# Tuning a minibinder against an anti-sigma-factor antagonist

The target, an anti-sigma-factor antagonist from Desulfovibrionales (possibly one domain of it): MSAIVREGNSVTITPGQDLVSSMVPQFKQELASLLAESPTELRLDLAGTGMMDSIGIGVIIATHNSMKKKGGKLIIANASENILKLFKSMRLDQHLNLDS

The starting 73-residue minibinder: SPPVLSPEHVRQARIVARDNAGDPDFLDDAAEFLGDIEDEQEKREMYEVFADALRPLVSERQLRRFHRIFARN

The two are predicted to dock like this:
Amino acid sequence: MSAIVREGNSVTITPGQDLVSSMVPQFKQELASLLAESPTELRLDLAGTGMMDSIGIGVIIATHNSMKKKGGKLIIANASENILKLFKSMRLDQHLNLDS
Amino acid sequence: SPPVLSPEHVRQARIVARDNAGDPDFLDDAAEFLGDIEDEQEKREMYEVFADALRPLVSERQLRRFHRIFARN
């Protein structure tokens, strides 16, 4: 279960674990609930997330699109070196809002 | 003109497309994401990689929908 902090129209979700296929269903459900609130900014805090697989990448793409459709944005924070490398291998670093 | 995608980019895009092909919501989301790429060469290269990876894994109808969403706007 992810940590969730709300501040105004901004919400931060921190999974605190790897974003791999076994946890994705619960994480997607948590994200769906937050997206239904239509925040202007959704921050995905990857502190404590050391690994992400292709299923996790799928979730990132979906969340990015959902936020964009709502006129807001997804911000990725605290991505590890390994996750940044994964994003670069997909050119997601060119299209995501990364907060270092 | 040289390709925008390196072999590494192609390999990883193919893996993501393959592993998520069974999720119809992913197909729609990926098509929208690719269609929003501003650089026309990158957009075409990424689309071709995803479409080629998806072709053996999804139905003809799903692939047509993928293209339709991608080409929107």
């Amino acid at each position: 279960m992810s940590a969730i902090v709300r501040e105004g129209n901004s919400v931060t979700i921190t999974p605190g674990q790897d974003l791999v296929s076994s946890m994705v269903p619960q994480f997607k459900q948590e994200l769906a609930s937050l997206l239904a609130e239509s925040p202007t900014e959704l921050r995905l805090d990857l502190a404590g997330t050391g690994m992400m697989d292709s299923i996790g990448i799928g979730v990132i793409i979906a969340t990015h699109n959902s936020m964009k459709k709502k006129g807001g944005k997804l911000i990725i924070a605290n991505a590890s070196e390994n996750i940044l490398k994964l994003f670069k291998s997909m050119r997601l670093d060119q299209h995501l809002n990364l907060d270092s | 003109s040289p390709p925008v995608l390196s072999p590494e980019h192609v390999r990883q895009a193919r893996i993501v497309a393959r592993d998520n092909a069974g999720d119809p919501d992913f197909l729609d989301d990926a098509a929208e994401f690719l269609g929003d790429i501003e650089d026309e060469q990158e957009k075409r290269e990424m689309y071709e990689v995803f479409a080629d990876a998806l072709r053996p894994l999804v139905s003809e109808r799903q692939l047509r929908r993928f293209h339709r969403i991608f080409a929107r706007n």

The target's site is mostly helical. One stretch runs from Ser54 and Ile55 through Ile61 to Lys68 and Lys69; another includes Lys88, Ser89, Met90, Arg91 and His95. The binder's first helix reaches from target Arg91 to Ser54, its second lies along the Ile61 stretch, and its third contributes Glu42.

Every structure and effect described here is predicted, with no measurements involved. Each round changes the parent, meaning the best design so far.

## Round 1: Ile37 to Asn

Following Ile37 to Asn, the target is predicted to be bound about as well as by the parent. This loop isoleucine rests against target His95, whereas asparagine only grazes Gln94 and His95. Binder Glu42 also loses its hydrogen bond to His95, apparently at little cost. The parent stays.

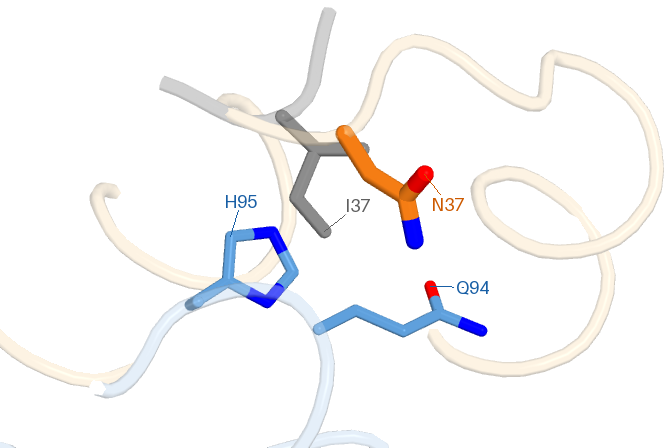
Ile37 to Asn beside target Gln94 and His95, with the old side chain gray, the new one orange and target residues blue. Only one of the repeated predictions is pictured each time, with dashes for its possible hydrogen bonds; the text counts only contacts that most of the models share.

## Round 2: Ala53 to Gly

If Ala53 becomes Gly, binding is likely to be better. Neither residue makes lasting target contact from the third helix, so the effect may be indirect. Binder His9 moves its hydrogen bond from the backbone of target Lys88 to that of Ser89, and binder Met46 meets target Arg91. This design becomes the parent.

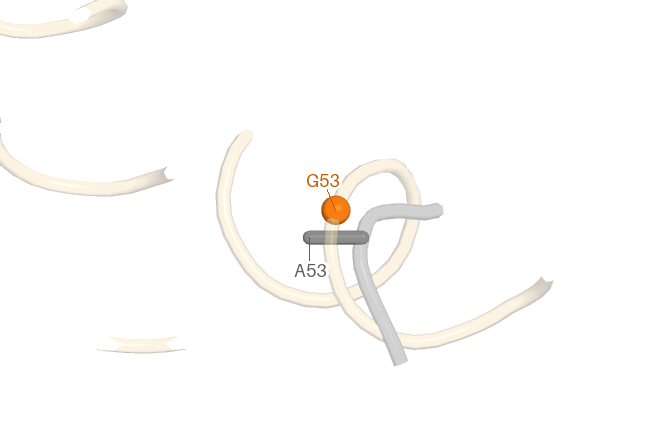
Ala53 to Gly, with no target residue near enough to show.

## Round 3: Leu34 to Ile

Modelling estimates that Leu34 to Ile diminishes binding. Neither side chain engages the target, but the binder's new His9 and Met46 contacts disappear. Isoleucine branches close to the backbone and may fit the second helix less comfortably. Leu34 stays.

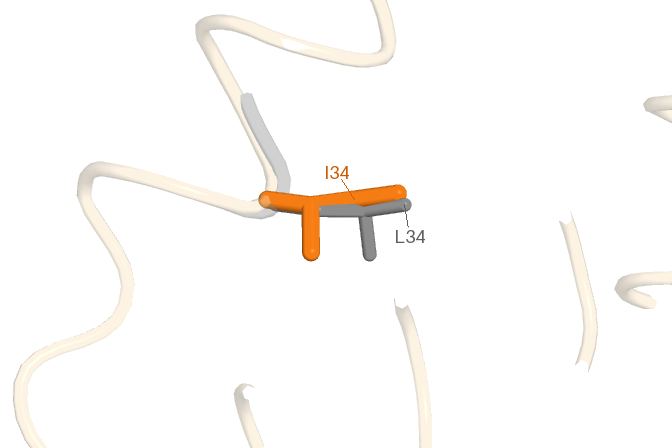
Leu34 to Ile, with no target residue in range.

## Round 4: Val4 to Ile

After Val4 to Ile, predicted binding roughly matches the parent's. The larger side chain in the N-terminal loop turns a glancing touch on target Arg91 into a fuller contact, which seems to add little. The substitution is set aside.

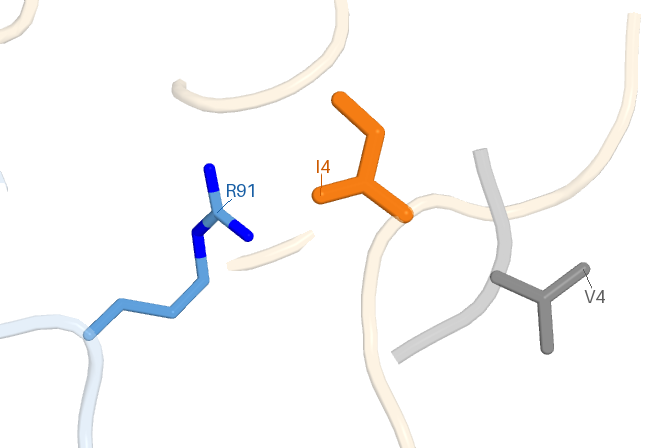
Val4 to Ile beside target Arg91.

## Round 5: Leu5 to Trp and Asp29 to Ser

If Leu5 becomes Trp and Asp29 becomes Ser, binding is likely to be poorer. Loop residue 5 still leans on target Arg91. In the second helix, serine keeps the contact with target Ala62 and the hydrogen bond from its own backbone to Asn65. Binder His9 shifts and Met46 leaves the target, but neither substitution is clearly responsible. Both are dropped.

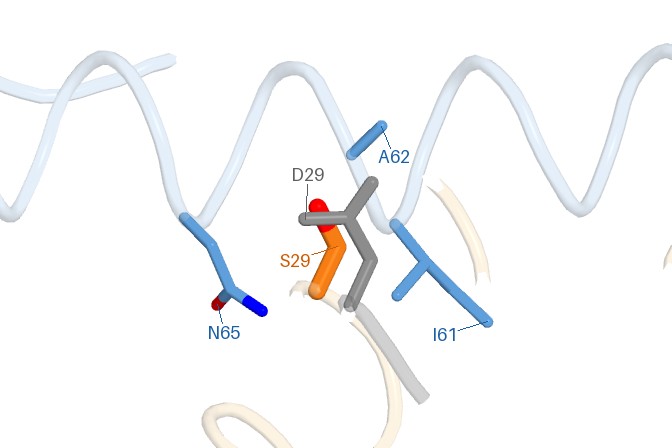
Asp29 to Ser near target Ile61, Ala62 and Asn65.

## Round 6: Asp19 to Tyr and Glu32 to Gln

The model estimates that Asp19 to Tyr with Glu32 to Gln greatly diminishes binding. Tyrosine, in the first helix, still touches target Ser54 but loses the hydrogen bond to it. Neutral glutamine, in the second, cannot keep the salt bridge to target Lys69. Either loss could matter, and the parent stays.

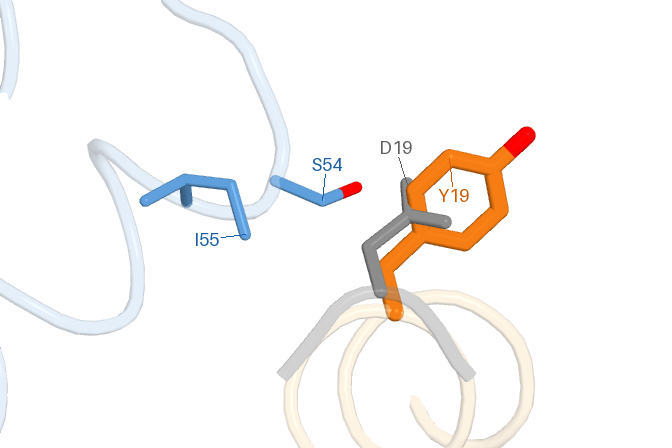
Asp19 to Tyr beside target Ser54 and Ile55.

## Round 7: Asp36 to Gly and Asn73 to Gln

Following Asp36 to Gly and Asn73 to Gln, the target is expected to be bound about as well as before. Glycine removes the second helix's salt bridge to target Lys68, while the binder's terminal residue 73 has no stable contact in either form. Neither is carried forward.

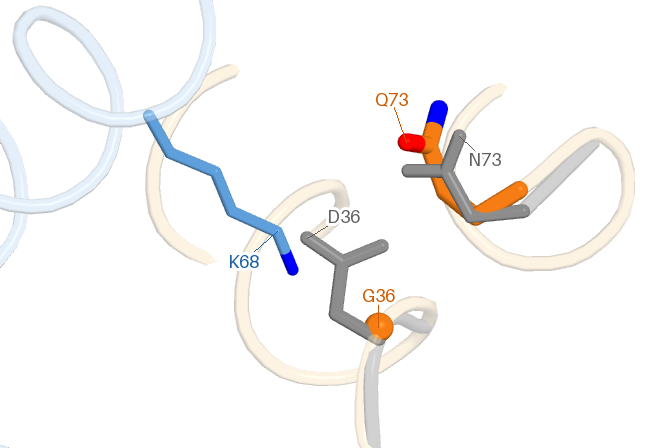
Asp36 to Gly and Asn73 to Gln, with target Lys68.

## Round 8: Asp36 to Gly

If Asp36 to Gly is made alone, predicted binding is poorer. Losing the salt bridge to target Lys68 is a plausible cost, although the contacts do not explain why the same loss is tolerated alongside binder Gln73. Asp36 stays.

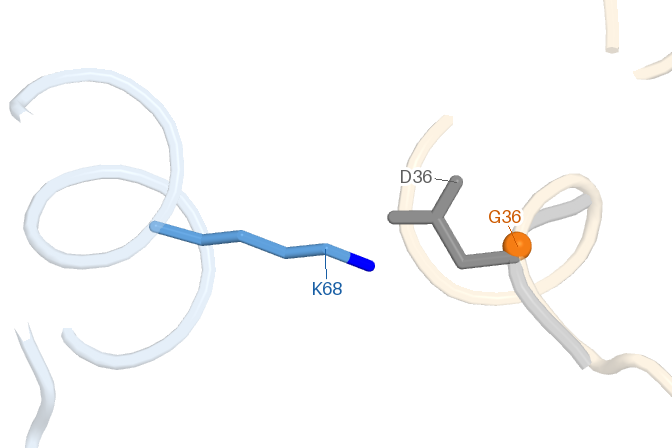
Asp36 to Gly beside target Lys68.

## Round 9: His9 to Leu and Ala13 to Val

By the model's estimate, His9 to Leu with Ala13 to Val weakens binding. Both sit in the first helix. Leucine touches target Met90 and Arg91, but its side chain cannot hydrogen-bond to the Ser89 backbone; valine, like alanine, only skims Met90. Binder Leu5 and Met46 also leave target Arg91, so the cost may have several sources. The pair is discarded.

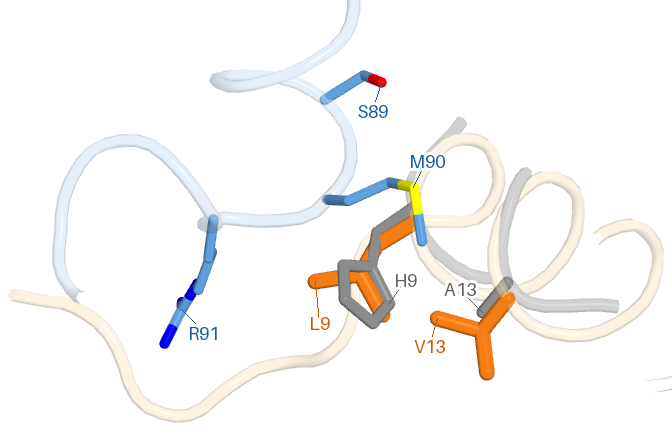
His9 to Leu and Ala13 to Val near target Ser89, Met90 and Arg91.

## Round 10: Gln12 to Arg

After Gln12 to Arg, modelled binding stays near the parent's. This first-helix glutamine touches target Met90, and the longer arginine also reaches Leu86 and Ser89. Binder Met46 meanwhile loses target Arg91, perhaps offsetting the gain. Gln12 stays.

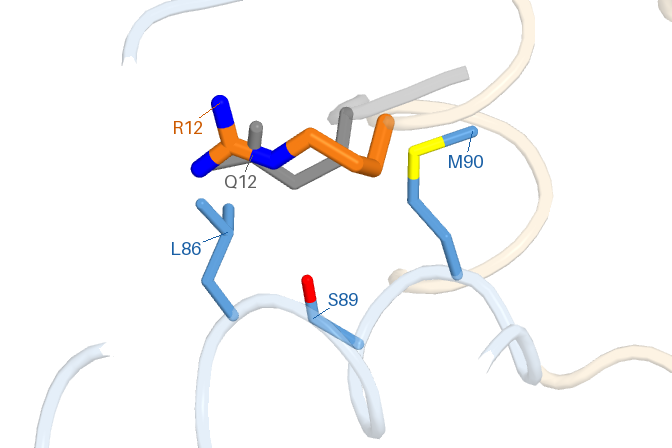
Gln12 to Arg beside target Leu86, Ser89 and Met90.

## Round 11: Val16 to Leu

If Val16 becomes Leu, binding is likely to be comparable. Both nestle against target Ser54, Ile57 and Met90 from the first helix, suggesting room for either hydrophobic side chain. The parent is unchanged.

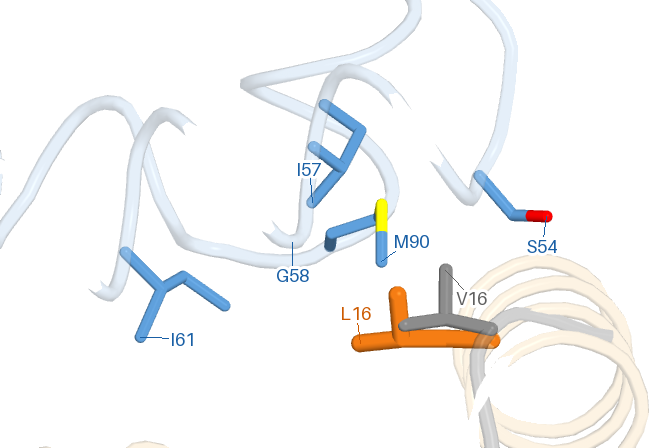
Val16 to Leu among target Ser54, Ile57, Gly58, Ile61 and Met90.

## Round 12: Asn20 to Leu and Val49 to Ala

Modelling estimates that Asn20 to Leu with Val49 to Ala boosts binding. In the first helix, residue 20 trades a hydrogen bond to the target's Ser54 backbone for close contact with Ser54 and Ile55. Covering hydrophobic Ile55 plausibly suits leucine. Residue 49, in the third helix, has no lasting target contact in either form but could contribute indirectly. Both enter the new parent.

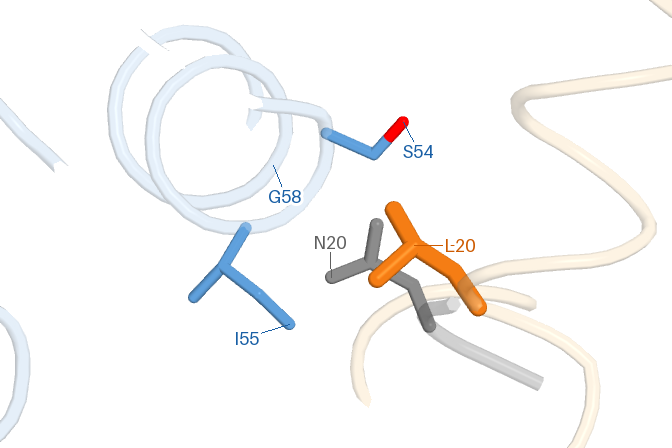
Asn20 to Leu beside target Ser54, Ile55 and Gly58.

## Round 13: His9 to Arg and Gln12 to Met

Following His9 to Arg and Gln12 to Met, the target is predicted to be bound far worse than by the parent. Histidine bonds to the target's Lys88 backbone and lies against Ser89 and Arg91; arginine makes only a hydrogen bond to the Ser89 backbone. Residue 12 shifts from target Ser89 to Met90. Repulsion between binder Arg9 and target Arg91 is one possible cause. Neither is kept.

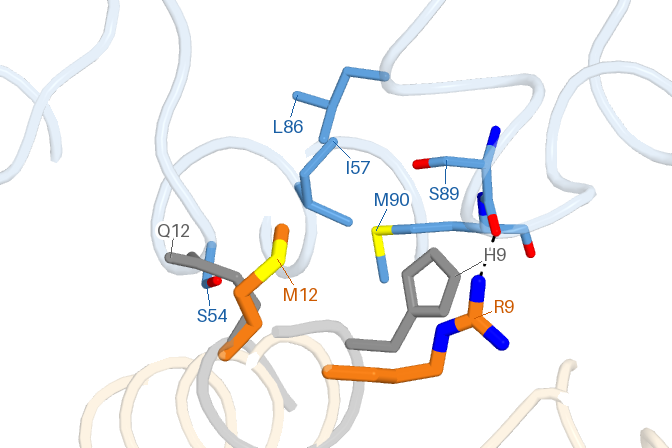
His9 to Arg and Gln12 to Met near target Leu86, Ser89 and Met90, with the old binder overlaid on the new pose.

## Round 14: Asp29 to Ser and Phe33 to Ser

If Asp29 and Phe33 both become Ser, binding is likely to be much poorer. The binder can no longer be placed reliably, so its new contacts are unknown. In the parent, Phe33 extends from the second helix to target Ile61, His64, Leu92 and His95, a patch that small, polar serine probably cannot fill. However, Ser29 also features in round 5's setback and may share the blame. The parent stays.

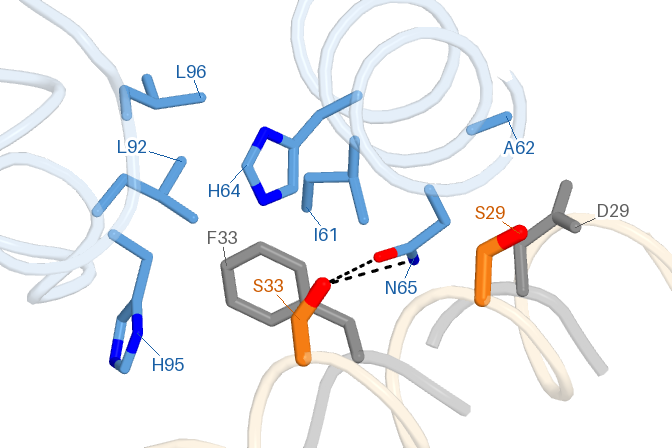
Phe33 to Ser and Asp29 to Ser with target Ile61, Ala62, His64, Asn65, Leu92 and His95.

## Round 15: Val4 to Ile and His9 to Asn

The model estimates that Val4 to Ile with His9 to Asn strengthens binding. Where histidine hydrogen-bonds to the backbone of target Lys88, asparagine's compact amide reaches the backbones of both Lys88 and Ser89 while staying against Arg91. Residue 4 only brushes target Arg91 either way. Since Ile4 alone is neutral on an earlier parent, Asn9 is the likelier contributor. Both are carried forward.

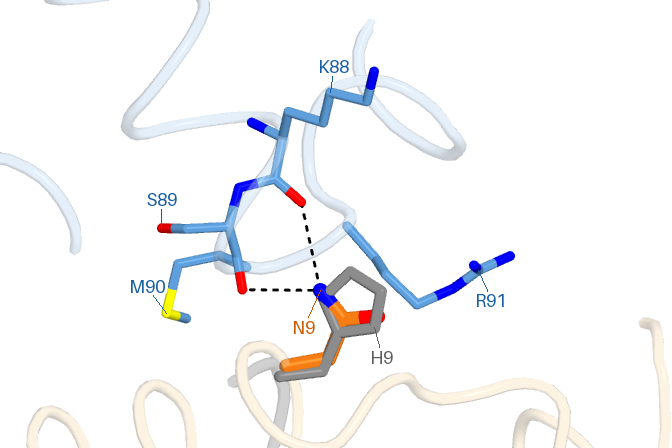
His9 to Asn beside target Lys88, Ser89, Met90 and Arg91.

## Round 16: Asn9 to Asp and Glu40 to Pro

After Asn9 to Asp and Glu40 to Pro, predicted binding falls far below the parent's. The hydrogen bonds to target Lys88 and Ser89 vanish, probably because aspartate's carboxylate cannot donate to backbone carbonyls. Residue 40 makes no stable target contact before or after, but proline could disturb the third helix. Both are dropped.

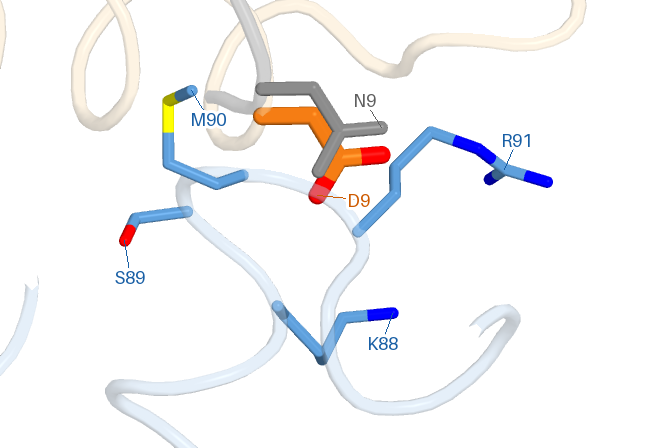
Asn9 to Asp beside target Lys88, Ser89, Met90 and Arg91.

## Round 17: Glu8 to Phe

If Glu8 becomes Phe, binding is expected to be much poorer. Glutamate lies against target Ser89, whereas the ring settles on Met90 and Arg91. Neighbouring binder Asn9 loses its side-chain hydrogen bonds, suggesting that the ring displaces the first helix and that new backbone bonds do not compensate. Glu8 stays.

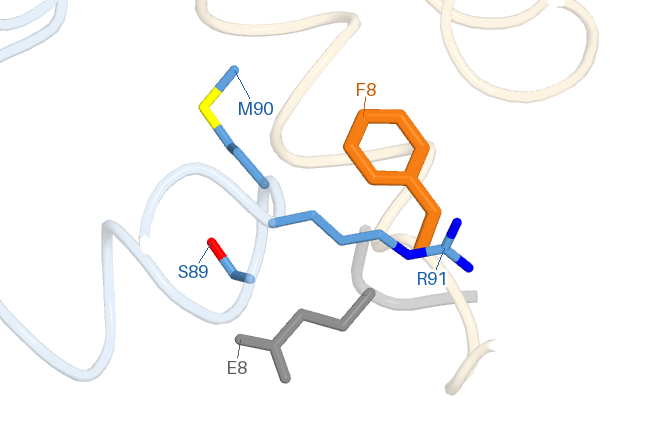
Glu8 to Phe near target Ser89, Met90 and Arg91, with the old binder overlaid on the new pose.

## Round 18: Asp19 to Tyr and Leu20 to Gly

Modelling suggests that Asp19 to Tyr with Leu20 to Gly diminishes binding. Tyrosine again forfeits the hydrogen bond to target Ser54, and glycine gives up leucine's contacts with Ile55 and Gly58. Binder Phe26 also loses target Ile55 and Val59, so the wider patch appears to loosen. The parent stays.

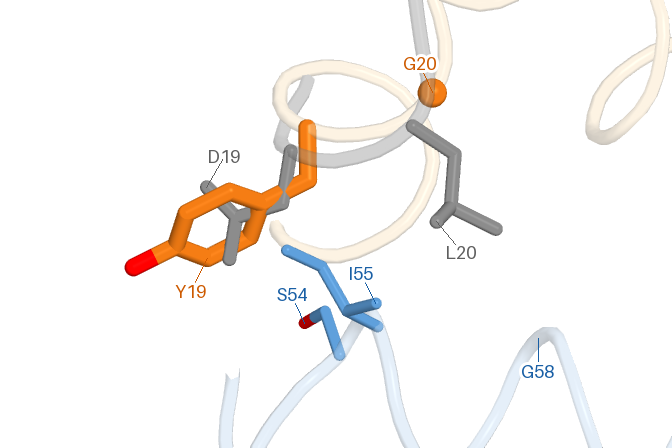
Asp19 to Tyr and Leu20 to Gly beside target Ser54, Ile55 and Gly58.

## Round 19: Asn9 to Glu and Val16 to Leu

Following Asn9 to Glu and Val16 to Leu, the target is predicted to be bound about as well as by the parent. Glutamate loses the hydrogen bonds to the target backbone but forms a salt bridge with Arg91, a possible compensation that the shorter aspartate lacks. Residue 16 keeps target Ser54 and trades Met90 for Ile57. Neither is adopted.

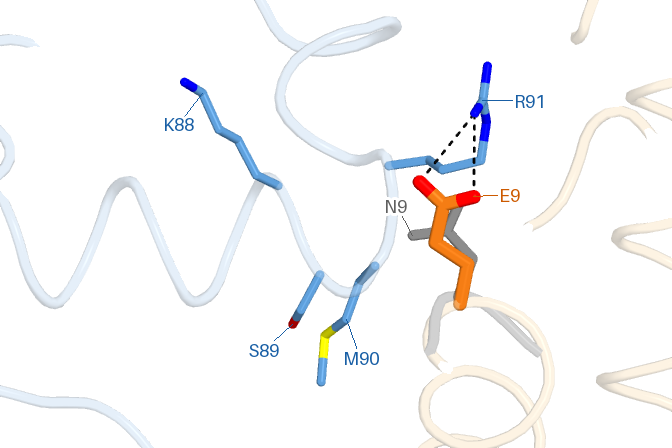
Asn9 to Glu beside target Lys88, Ser89, Met90 and Arg91.

## The resulting design

The best design overall comes from round 15: SPPILSPENVRQARIVARDLAGDPDFLDDAAEFLGDIEDEQEKREMYEAFADGLRPLVSERQLRRFHRIFARN

It carries Val4 to Ile, His9 to Asn, Asn20 to Leu, Val49 to Ala and Ala53 to Gly. It is predicted to bind far better than the starting design, with a confidently modelled interface.

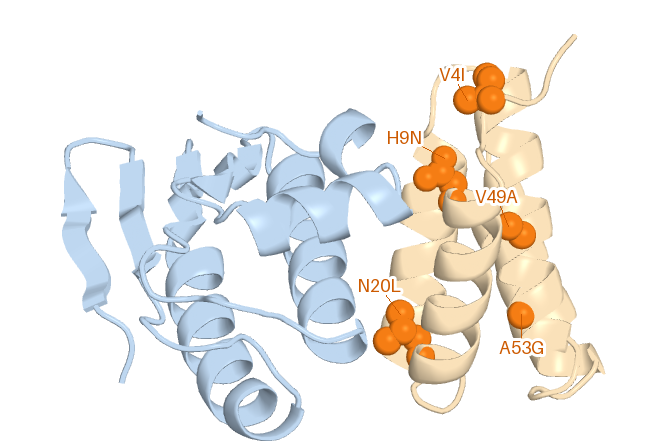
The final complex, with the target pale blue, the binder pale orange and side chains that differ from the start as orange spheres.

## What this target wants

The predictions favor a hydrophobic centre: binder Phe33 against target Ile61 and Leu92, binder Leu20 and Phe26 over target Ile55 and Gly58, and valine or leucine at binder position 16. At position 9 they favor asparagine, which bonds to the target's Lys88 and Ser89 backbone, with glutamate reaching Arg91 as a possible alternative.

Around that centre, the favored design keeps acidic side chains: binder Asp19, Asp29, Glu32, Asp36 and Glu42 meet target Ser54, Asn65, Lys69, Lys68 and Arg91, respectively. Away from the interface, binder Gly53 helps for reasons that remain uncertain.

In the binder, the predictions argue against Phe8, Ile34 and, less consistently, Gly36. They also discourage leucine, arginine or aspartate at position 9, along with Tyr19, Gly20, Ser29 and Ser33, although those warnings rest on paired substitutions.